# Designing a minibinder against a polymerase beta nucleotidyltransferase domain

The target is a polymerase beta nucleotidyltransferase domain-containing protein from Geobacteraceae.

Target sequence: MIHADKEKLKRELVAALAVDENVEKIVIFGSFTRSATPHDMDVAVFCDSKDDYLTLALALRRKLRSLSNVIPIDLLPVTVPYDPASVFLQEINKGEVVYEKRH

Starting binder: VKLLVSDSLEVLRFRQYEGYSDDPNIEYVGVDLILRLDSGRIVQLQIAIEFERDPDDGEFKAVAVKHDASNGANFDVRIVGPDTISITLIDSN

Computed backbone of the complex, before any changes:
Amino acid sequence: MIHADKEKLKRELVAALAVDENVEKIVIFGSFTRSATPHDMDVAVFCDSKDDYLTLALALRRKLRSLSNVIPIDLLPVTVPYDPASVFLQEINKGEVVYEKRH
Amino acid sequence: VKLLVSDSLEVLRFRQYEGYSDDPNIEYVGVDLILRLDSGRIVQLQIAIEFERDPDDGEFKAVAVKHDASNGANFDVRIVGPDTISITLIDSN
């Protein structure tokens, strides 16, 4: 198995997504944060966008197509406003913030 | 979600993940496929599906679908049942 450099993968993820003005925060969560040899990457992308969810999800996944061929990426777009009590946010809140847009 | 994939397509990778929704009557599902075509060509097909709870029976049923494919491939992706998506390749030269 070819081991990917975790820090290189994080930089590539941010580079692919942070160019989008609507992306506010990127969080990597799940097993990637705990494993030296991760087999996938779980990514939450917090967006301030007026696009419907399906359009947003596909646009983000398209940006990650090349990286997703290096490592599987489970992408979870999160739009504002969101419910902070959501079950989905429990695991995301334990994750690593790799990008947060300054205002 | 159930996928009806054309016999001419070989599924090399299947991933399904949940989307985010604050509305208890709406669920989102994402599907990411790597497919081998009859030509041997490899294509990534990404699908996003919206489910709504049917007030008559309380079951979530697919109501909208969008997709995007790599490498210029064109697919016909349709809702064909309450939890079932049909995927066929559109032959474009």
């Amino acid at each position: 198995m070819i081991h990917a450099d975790k820090e290189k993968l994080k930089r590539e993820l941010v580079a692919a997504l942070a160019v989008d003005e609507n992306v506010e925060k990127i969080v990597i969560f799940g097993s990637f944060t705990r494993s030296a040899t991760p087999h996938d990457m779980d990514v939450a992308v917090f967006c301030d966008s007026k696009d419907d969810y399906l359009t947003l999800a596909l646009a983000l996944r398209r940006k990650l197509r090349s990286l997703s061929n290096v490592i599987p990426i489970d992408l979870l777009p999160v739009t504002v406003p969101y419910d902070p009590a959501s079950v989905f946010l429990q695991e995301i809140n334990k994750g690593e913030v790799v990008y947060e847009k300054r205002h | 979600v159930k996928l009806l994939v054309s016999d001419s397509l070989e599924v090399l990778r299947f991933r399904q993940y949940e989307g985010y929704s604050d509305d208890p009557n709406i669920e989102y599902v994402g599907v990411d496929l790597i497919l081998r075509l009859d030509s041997g060509r490899i294509v990534q097909l990404q699908i996003a599906i919206e489910f709504e709870r049917d007030p008559d029976d309380g079951e979530f049923k697919a109501v909208a679908v969008k997709h995007d494919a790599s490498n210029g491939a064109n697919f016909d992706v349709r809702i064909v049942g309450p939890d079932t998506i049909s995927i066929t390749l559109i032959d474009s030269n």

Every structure and every change in binding described here comes from computer prediction, with nothing measured at the bench.

## Around the target's R61 and R65

Round 1 changes the binder's S70->Y, and predicted affinity falls sharply. The small loop serine rests against target R65, whereas the tyrosine variant cannot be placed on the target with any confidence. An aromatic ring may be too bulky here, though there is no reliable structure to confirm that. The starting design remains the incumbent, the best so far and the basis for the next change.

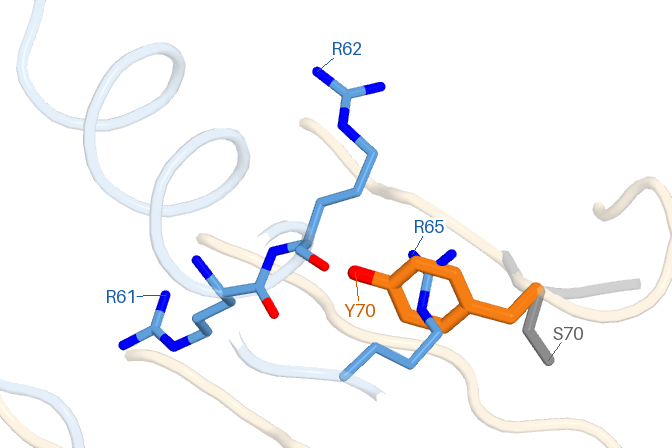
S70->Y overlaid on the earlier design's pose near target R61, R62 and R65, with the old side chain in gray, the new one in orange and target residues in blue. Each close-up shows one of several predicted models, with close polar atoms joined by dashes; the text follows the consensus of the predictions, so the two can differ.

Round 2 pairs Q44->E/Q46->M on strand 4, leaving predicted affinity about the same. Q44 only grazes the target, while glutamate forms a salt bridge with target R65. Methionine gives up the hydrogen bonds from Q46 to target R65 and the R61 backbone, and lies against R61 and R62. Gains and losses may cancel, and neither change is kept.

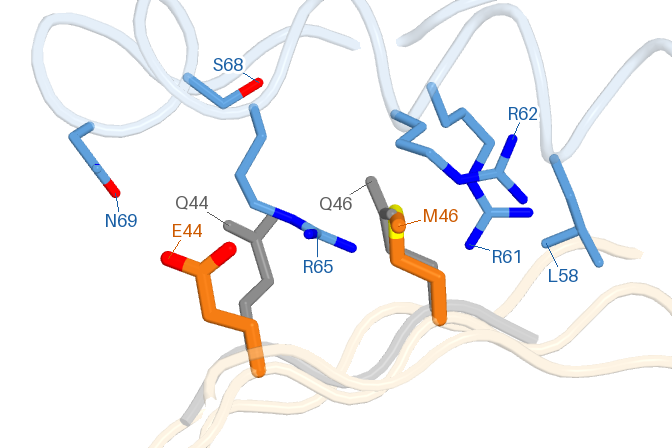
Q44->E/Q46->M beside target L58, R61, R62, R65, S68 and N69.

In round 3, A69->P on strand 5 is predicted to impair binding. Both residues make only glancing contact with target R65, so direct contacts explain little. Proline lacks a backbone NH and restricts the chain's shape, which may disturb the strand. Alanine stays.

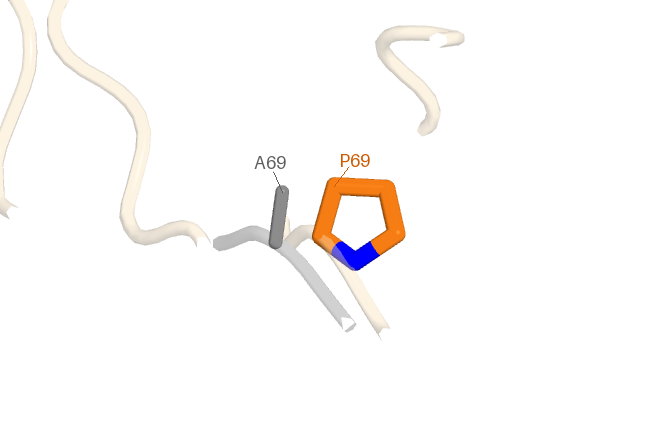
A69->P, with no target residue near enough to be drawn.

## Strand 2, its loop and the strand 4 contact

Round 4 combines Y17->H/S70->D, and predicted affinity rises. Y17 lies against target D74. Histidine keeps that contact, reaches target R61 and hydrogen-bonds to the backbone of L75. Aspartate rests on target R65 as serine did, now with a complementary charge. Elsewhere, binder R15 pairs with target D40, and binder D32 with target R61. The credit cannot be divided between the two changes, and both enter the new incumbent.

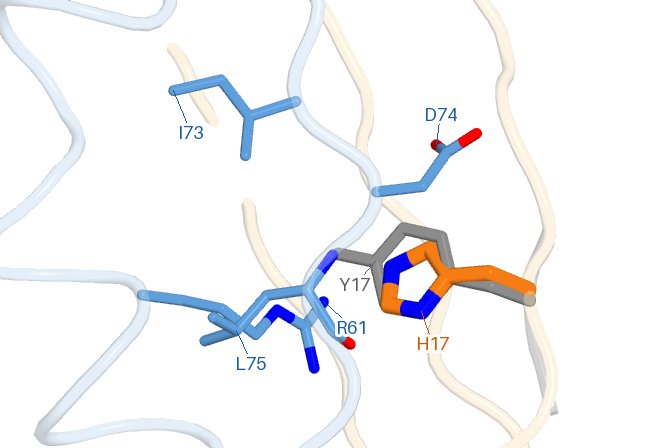
Y17->H among target R61, I73, D74 and L75.

G19->V, in round 5, brings a predicted loss. The loop glycine hardly meets the target, while valine presses on target Y53 and P77. However, binder H17 loses its hydrogen bond to the L75 backbone, and binder R15 its salt bridge with D40. A side chain here seems to push neighbouring residues out of place, and glycine is retained.

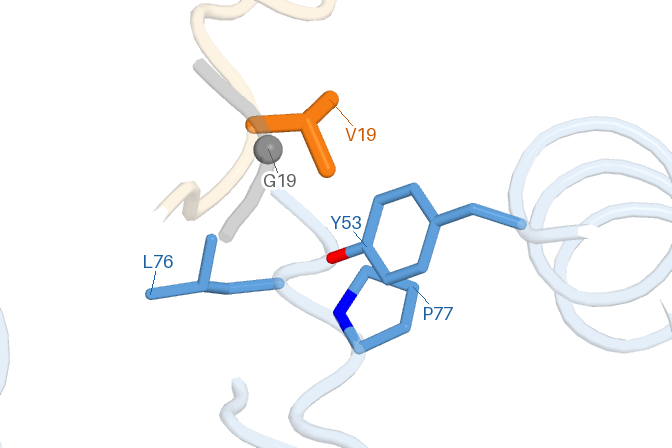
G19->V next to target Y53, L76 and P77.

Round 6 tries Q44->E alone, and predicted affinity is lower. In this incumbent, Q44 hydrogen-bonds to target N69 and the backbone of R65. Glutamate keeps the N69 bond but trades the backbone bond for a salt bridge with R65, and binder H17 loses its bond to target L75. The added charge apparently does not repay those losses, which may also be why the outcome differs from round 2, where Q44 had little to lose. The change is dropped.

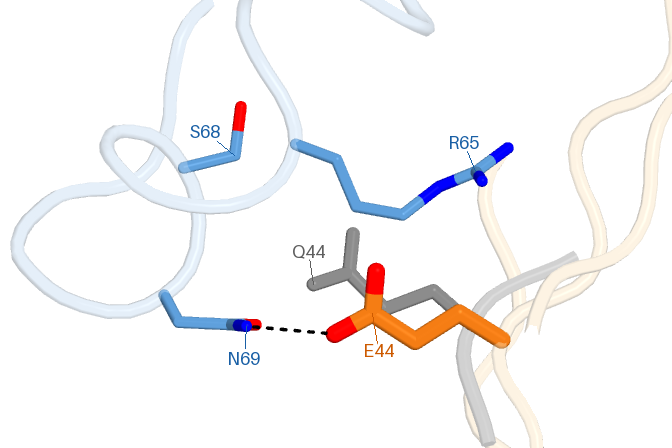
Q44->E facing target R65, S68 and N69.

Round 7 makes Y20->W/D70->N, with a large predicted loss. Y20 nestles among target Y53, V78, Y82 and F88 and hydrogen-bonds to the D83 backbone. Tryptophan keeps a backbone bond to Y53 and gains contact with L76 and L89, but loses Y82 and the D83 bond. Asparagine still touches target R65, without a charge to attract it. Either change could be responsible, and both are discarded.

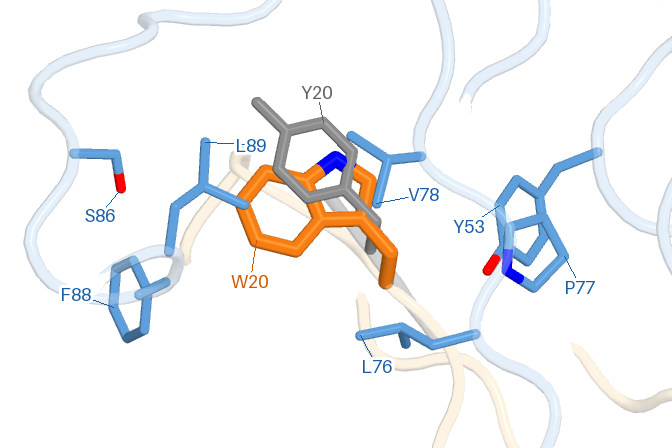
Y20->W among target Y53, L76, P77, V78, S86, F88 and L89.

With Q44->H in round 8, predicted affinity holds roughly steady. Histidine preserves the contact with target R65 and the hydrogen bond to N69, although the bond to the R65 backbone goes, as does binder H17's bond to L75. Glutamate lost these too and fared worse, so a neutral side chain may fit this setting more easily. The incumbent keeps Q44.

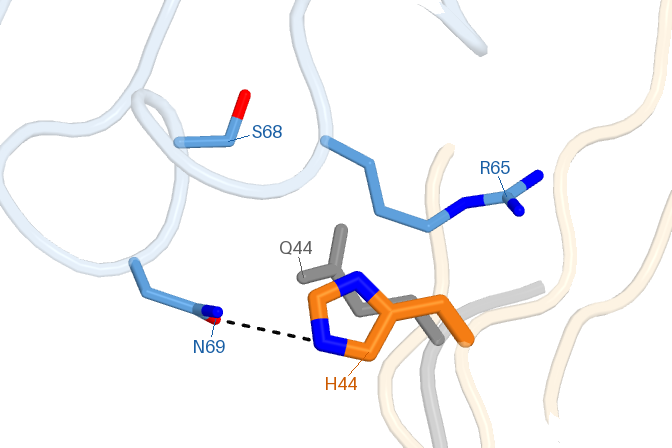
Q44->H facing target R65, S68 and N69.

## Along the target's helical face

In round 9, E50->R on strand 4 is predicted to boost binding. Glutamate and arginine both lie against target L54, so the contacts do not account for the gain. Reversing the charge might improve longer-range electrostatics, perhaps with target D52, but no new salt bridge appears. R50 is carried forward.

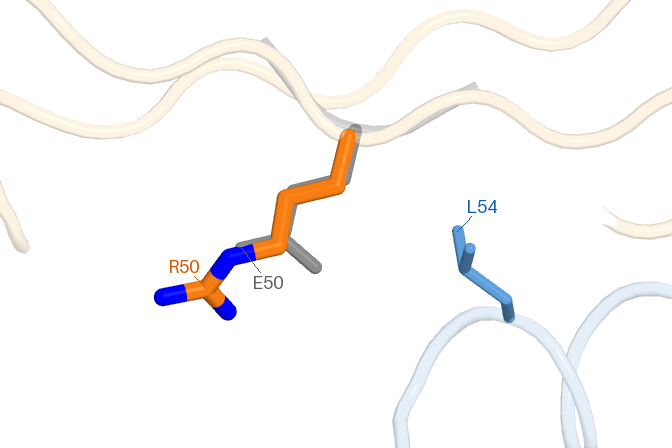
E50->R against target L54.

Round 10 introduces A69->R, and predicted affinity drops steeply. In the incumbent, the backbone of A69 hydrogen-bonds to target R65. Arginine makes no lasting contact, and the binder shifts on the target, losing the bonds from its Y20 to target Y53 and from its D22 to target D83. A long, positive side chain probably sits poorly beside the target's arginines. Together with the proline result, this favors keeping alanine.

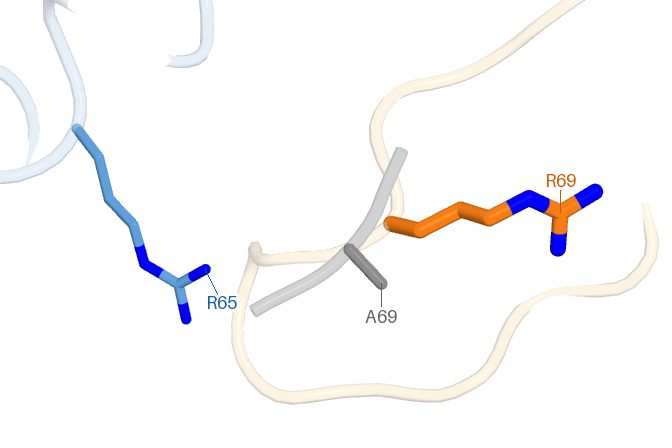
A69->R near target R65.

D68->Y follows in round 11 and is predicted to diminish binding greatly. Binder D68, on strand 5, touches target L58 and forms salt bridges with R62 and R65. With tyrosine, the model finds no dependable arrangement of the complex. Lost charge, added bulk or both could be the cause, and the change is rejected.

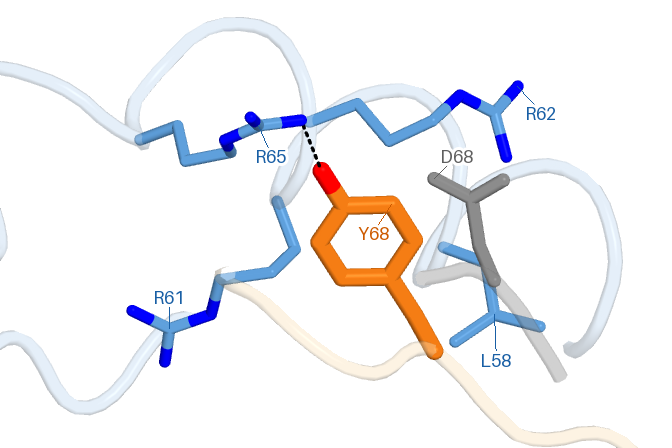
D68->Y near target L58, R61, R62 and R65.

Round 12 tests the smaller D68->S, and predicted affinity is again far lower. Serine hydrogen-bonds to target R62 and R65, but the salt bridges and the L58 contact are gone. Since a small neutral residue fares badly as well as a large one, the negative charge is probably what matters. D68 stays.

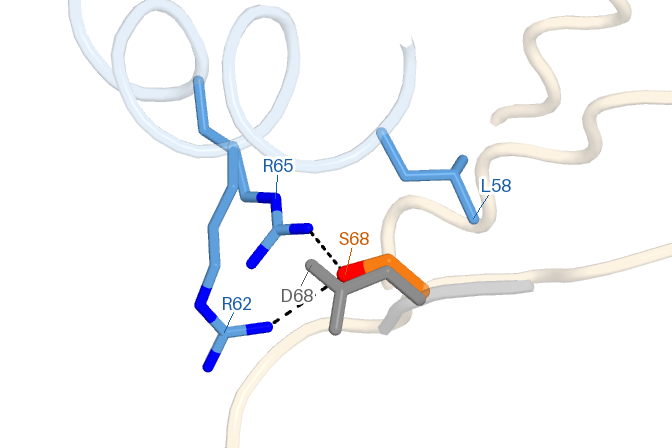
D68->S with target L58, R62 and R65.

Round 13 changes G30->L on strand 3, for a predicted gain. Glycine has no consistent contact with the target, whereas leucine reaches target A57. It plausibly fills a gap with nonpolar surface, and it may also steady the sheet, since leucine suits a strand better than glycine does. This variant becomes the incumbent.

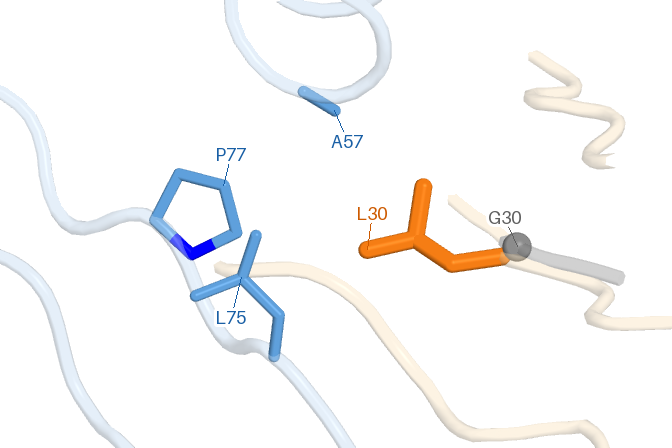
G30->L near target A57, L75 and P77.

Round 14 revisits Q44->H on the new incumbent, with essentially no change in predicted affinity. Histidine again keeps target R65 and N69 as partners without the backbone bond. Binder R13 gains a hydrogen bond to the backbone of target S68, while binder A69 and D70 lose their polar links to R65. The exchange appears even, and glutamine remains.

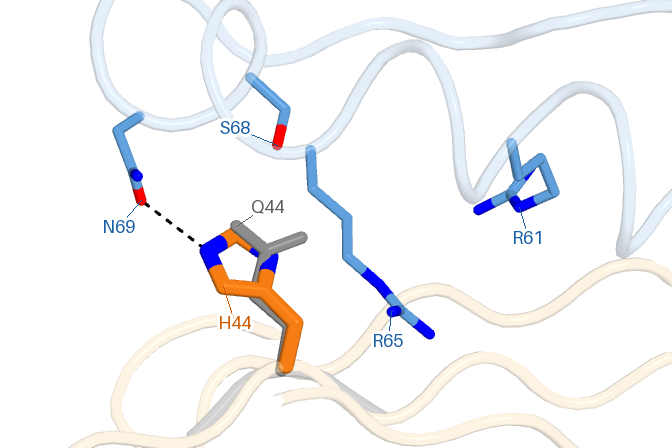
Q44->H beside target R61, R65, S68 and N69.

## Near the target's F88 and back to its arginines

Round 15 joins E18->L/Q44->H, and predicted affinity is much as before. Leucine, like the glutamate on strand 2, only brushes target L76 and F88, so its nonpolar side chain seems to find little to bury against. H44 touches target R65 and bonds to N69 as it did previously. Neither change is adopted.

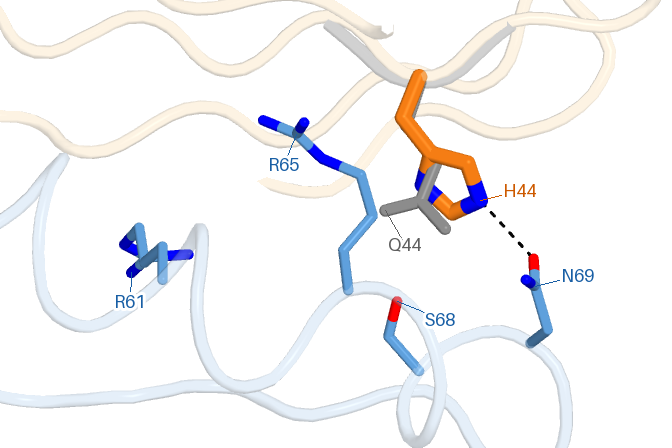
The Q44->H change of this pair, with target R61, R65, S68 and N69.

S21->Y, in round 16, is predicted to impair binding severely. The loop serine scarcely reaches target F88. Tyrosine does settle against it, but neighbouring binder D22 loses its hydrogen bond to the backbone of target D83. The ring may distort the loop, though these modest contact changes do not fully explain so large a fall. Serine is kept.

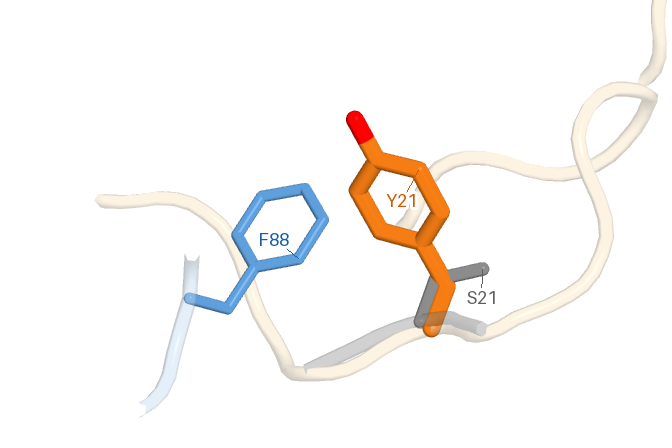
S21->Y against target F88.

In round 17, G19->H makes predicted affinity fall a long way. Where glycine makes almost no contact, histidine hydrogen-bonds to target Y53 and D74 and touches L76. Meanwhile, the links from binder R15 to target D74, H17 to L75 and Y20 to Y53 break. As with valine, new contacts seem to come at the expense of better ones nearby, so G19 stays.

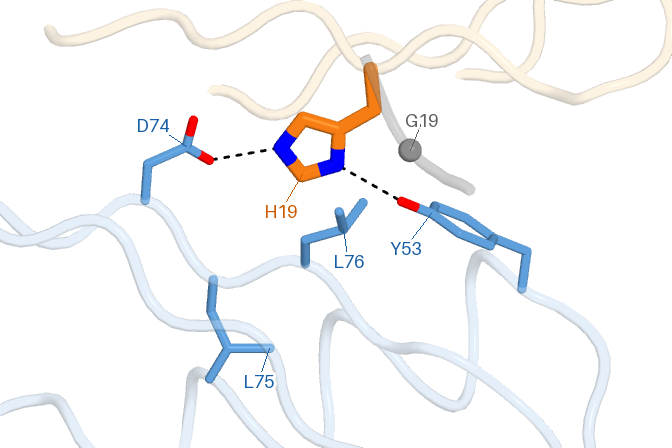
G19->H among target Y53, D74, L75 and L76.

Round 18 makes Q46->D, and predicted affinity barely moves. Glutamine lies against target R61 and hydrogen-bonds to R65, while aspartate forms salt bridges with both. Those arginines already have acidic partners in binder D32, D68 and D70, so more charge may add little. The incumbent is unchanged.

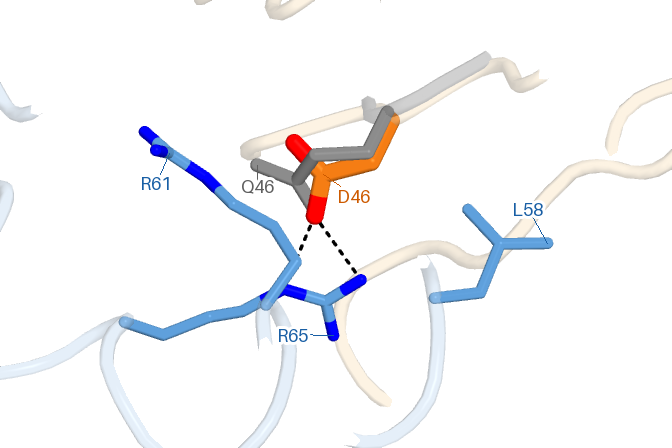
Q46->D with target L58, R61 and R65.

## What the target wants from a binder

The best design is the one from round 13, carrying Y17->H/G30->L/E50->R/S70->D. Its predicted affinity is far higher than that of the starting binder, and its interface is modelled with confidence.

Final binder: VKLLVSDSLEVLRFRQHEGYSDDPNIEYVLVDLILRLDSGRIVQLQIAIRFERDPDDGEFKAVAVKHDADNGANFDVRIVGPDTISITLIDSN

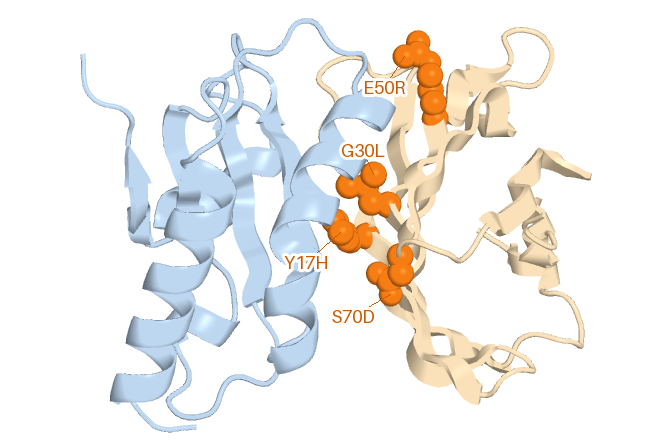
The final complex, with the target in pale blue, the binder in pale orange and side chains that differ from the start as orange spheres.

The predictions favor acidic partners for the target's arginines, most clearly binder D68 against R62 and R65. Binder D32 pairs with R61 and D70 with R65, though neither was tested alone. Further acid brings no predicted benefit: position 44 does best with glutamine or histidine, and position 46 accepts glutamine or aspartate equally.

On the same helical face, the predictions favor leucine at binder position 30 against target A57, and arginine over glutamate at position 50 beside L54. Binder Y28, A48 and K66 also cover target L54, with K66 pairing with D52.

Along the target's strand, binder H17 bonds to the L75 backbone, while R15 pairs with D74 and nearby D40. Binder Y20 sits among target Y53, V78, Y82 and F88 and bonds to the D83 backbone. The support for H17 and Y20 comes from paired changes, so their individual worth is less certain.

The predictions argue against removing the charge at binder position 68, and against replacing G19, S21 or A69 with larger residues or putting tyrosine at position 70. Added bulk is favored where it appears to fill a gap, as at position 30, while leaving the surrounding hydrogen bonds and salt bridges intact.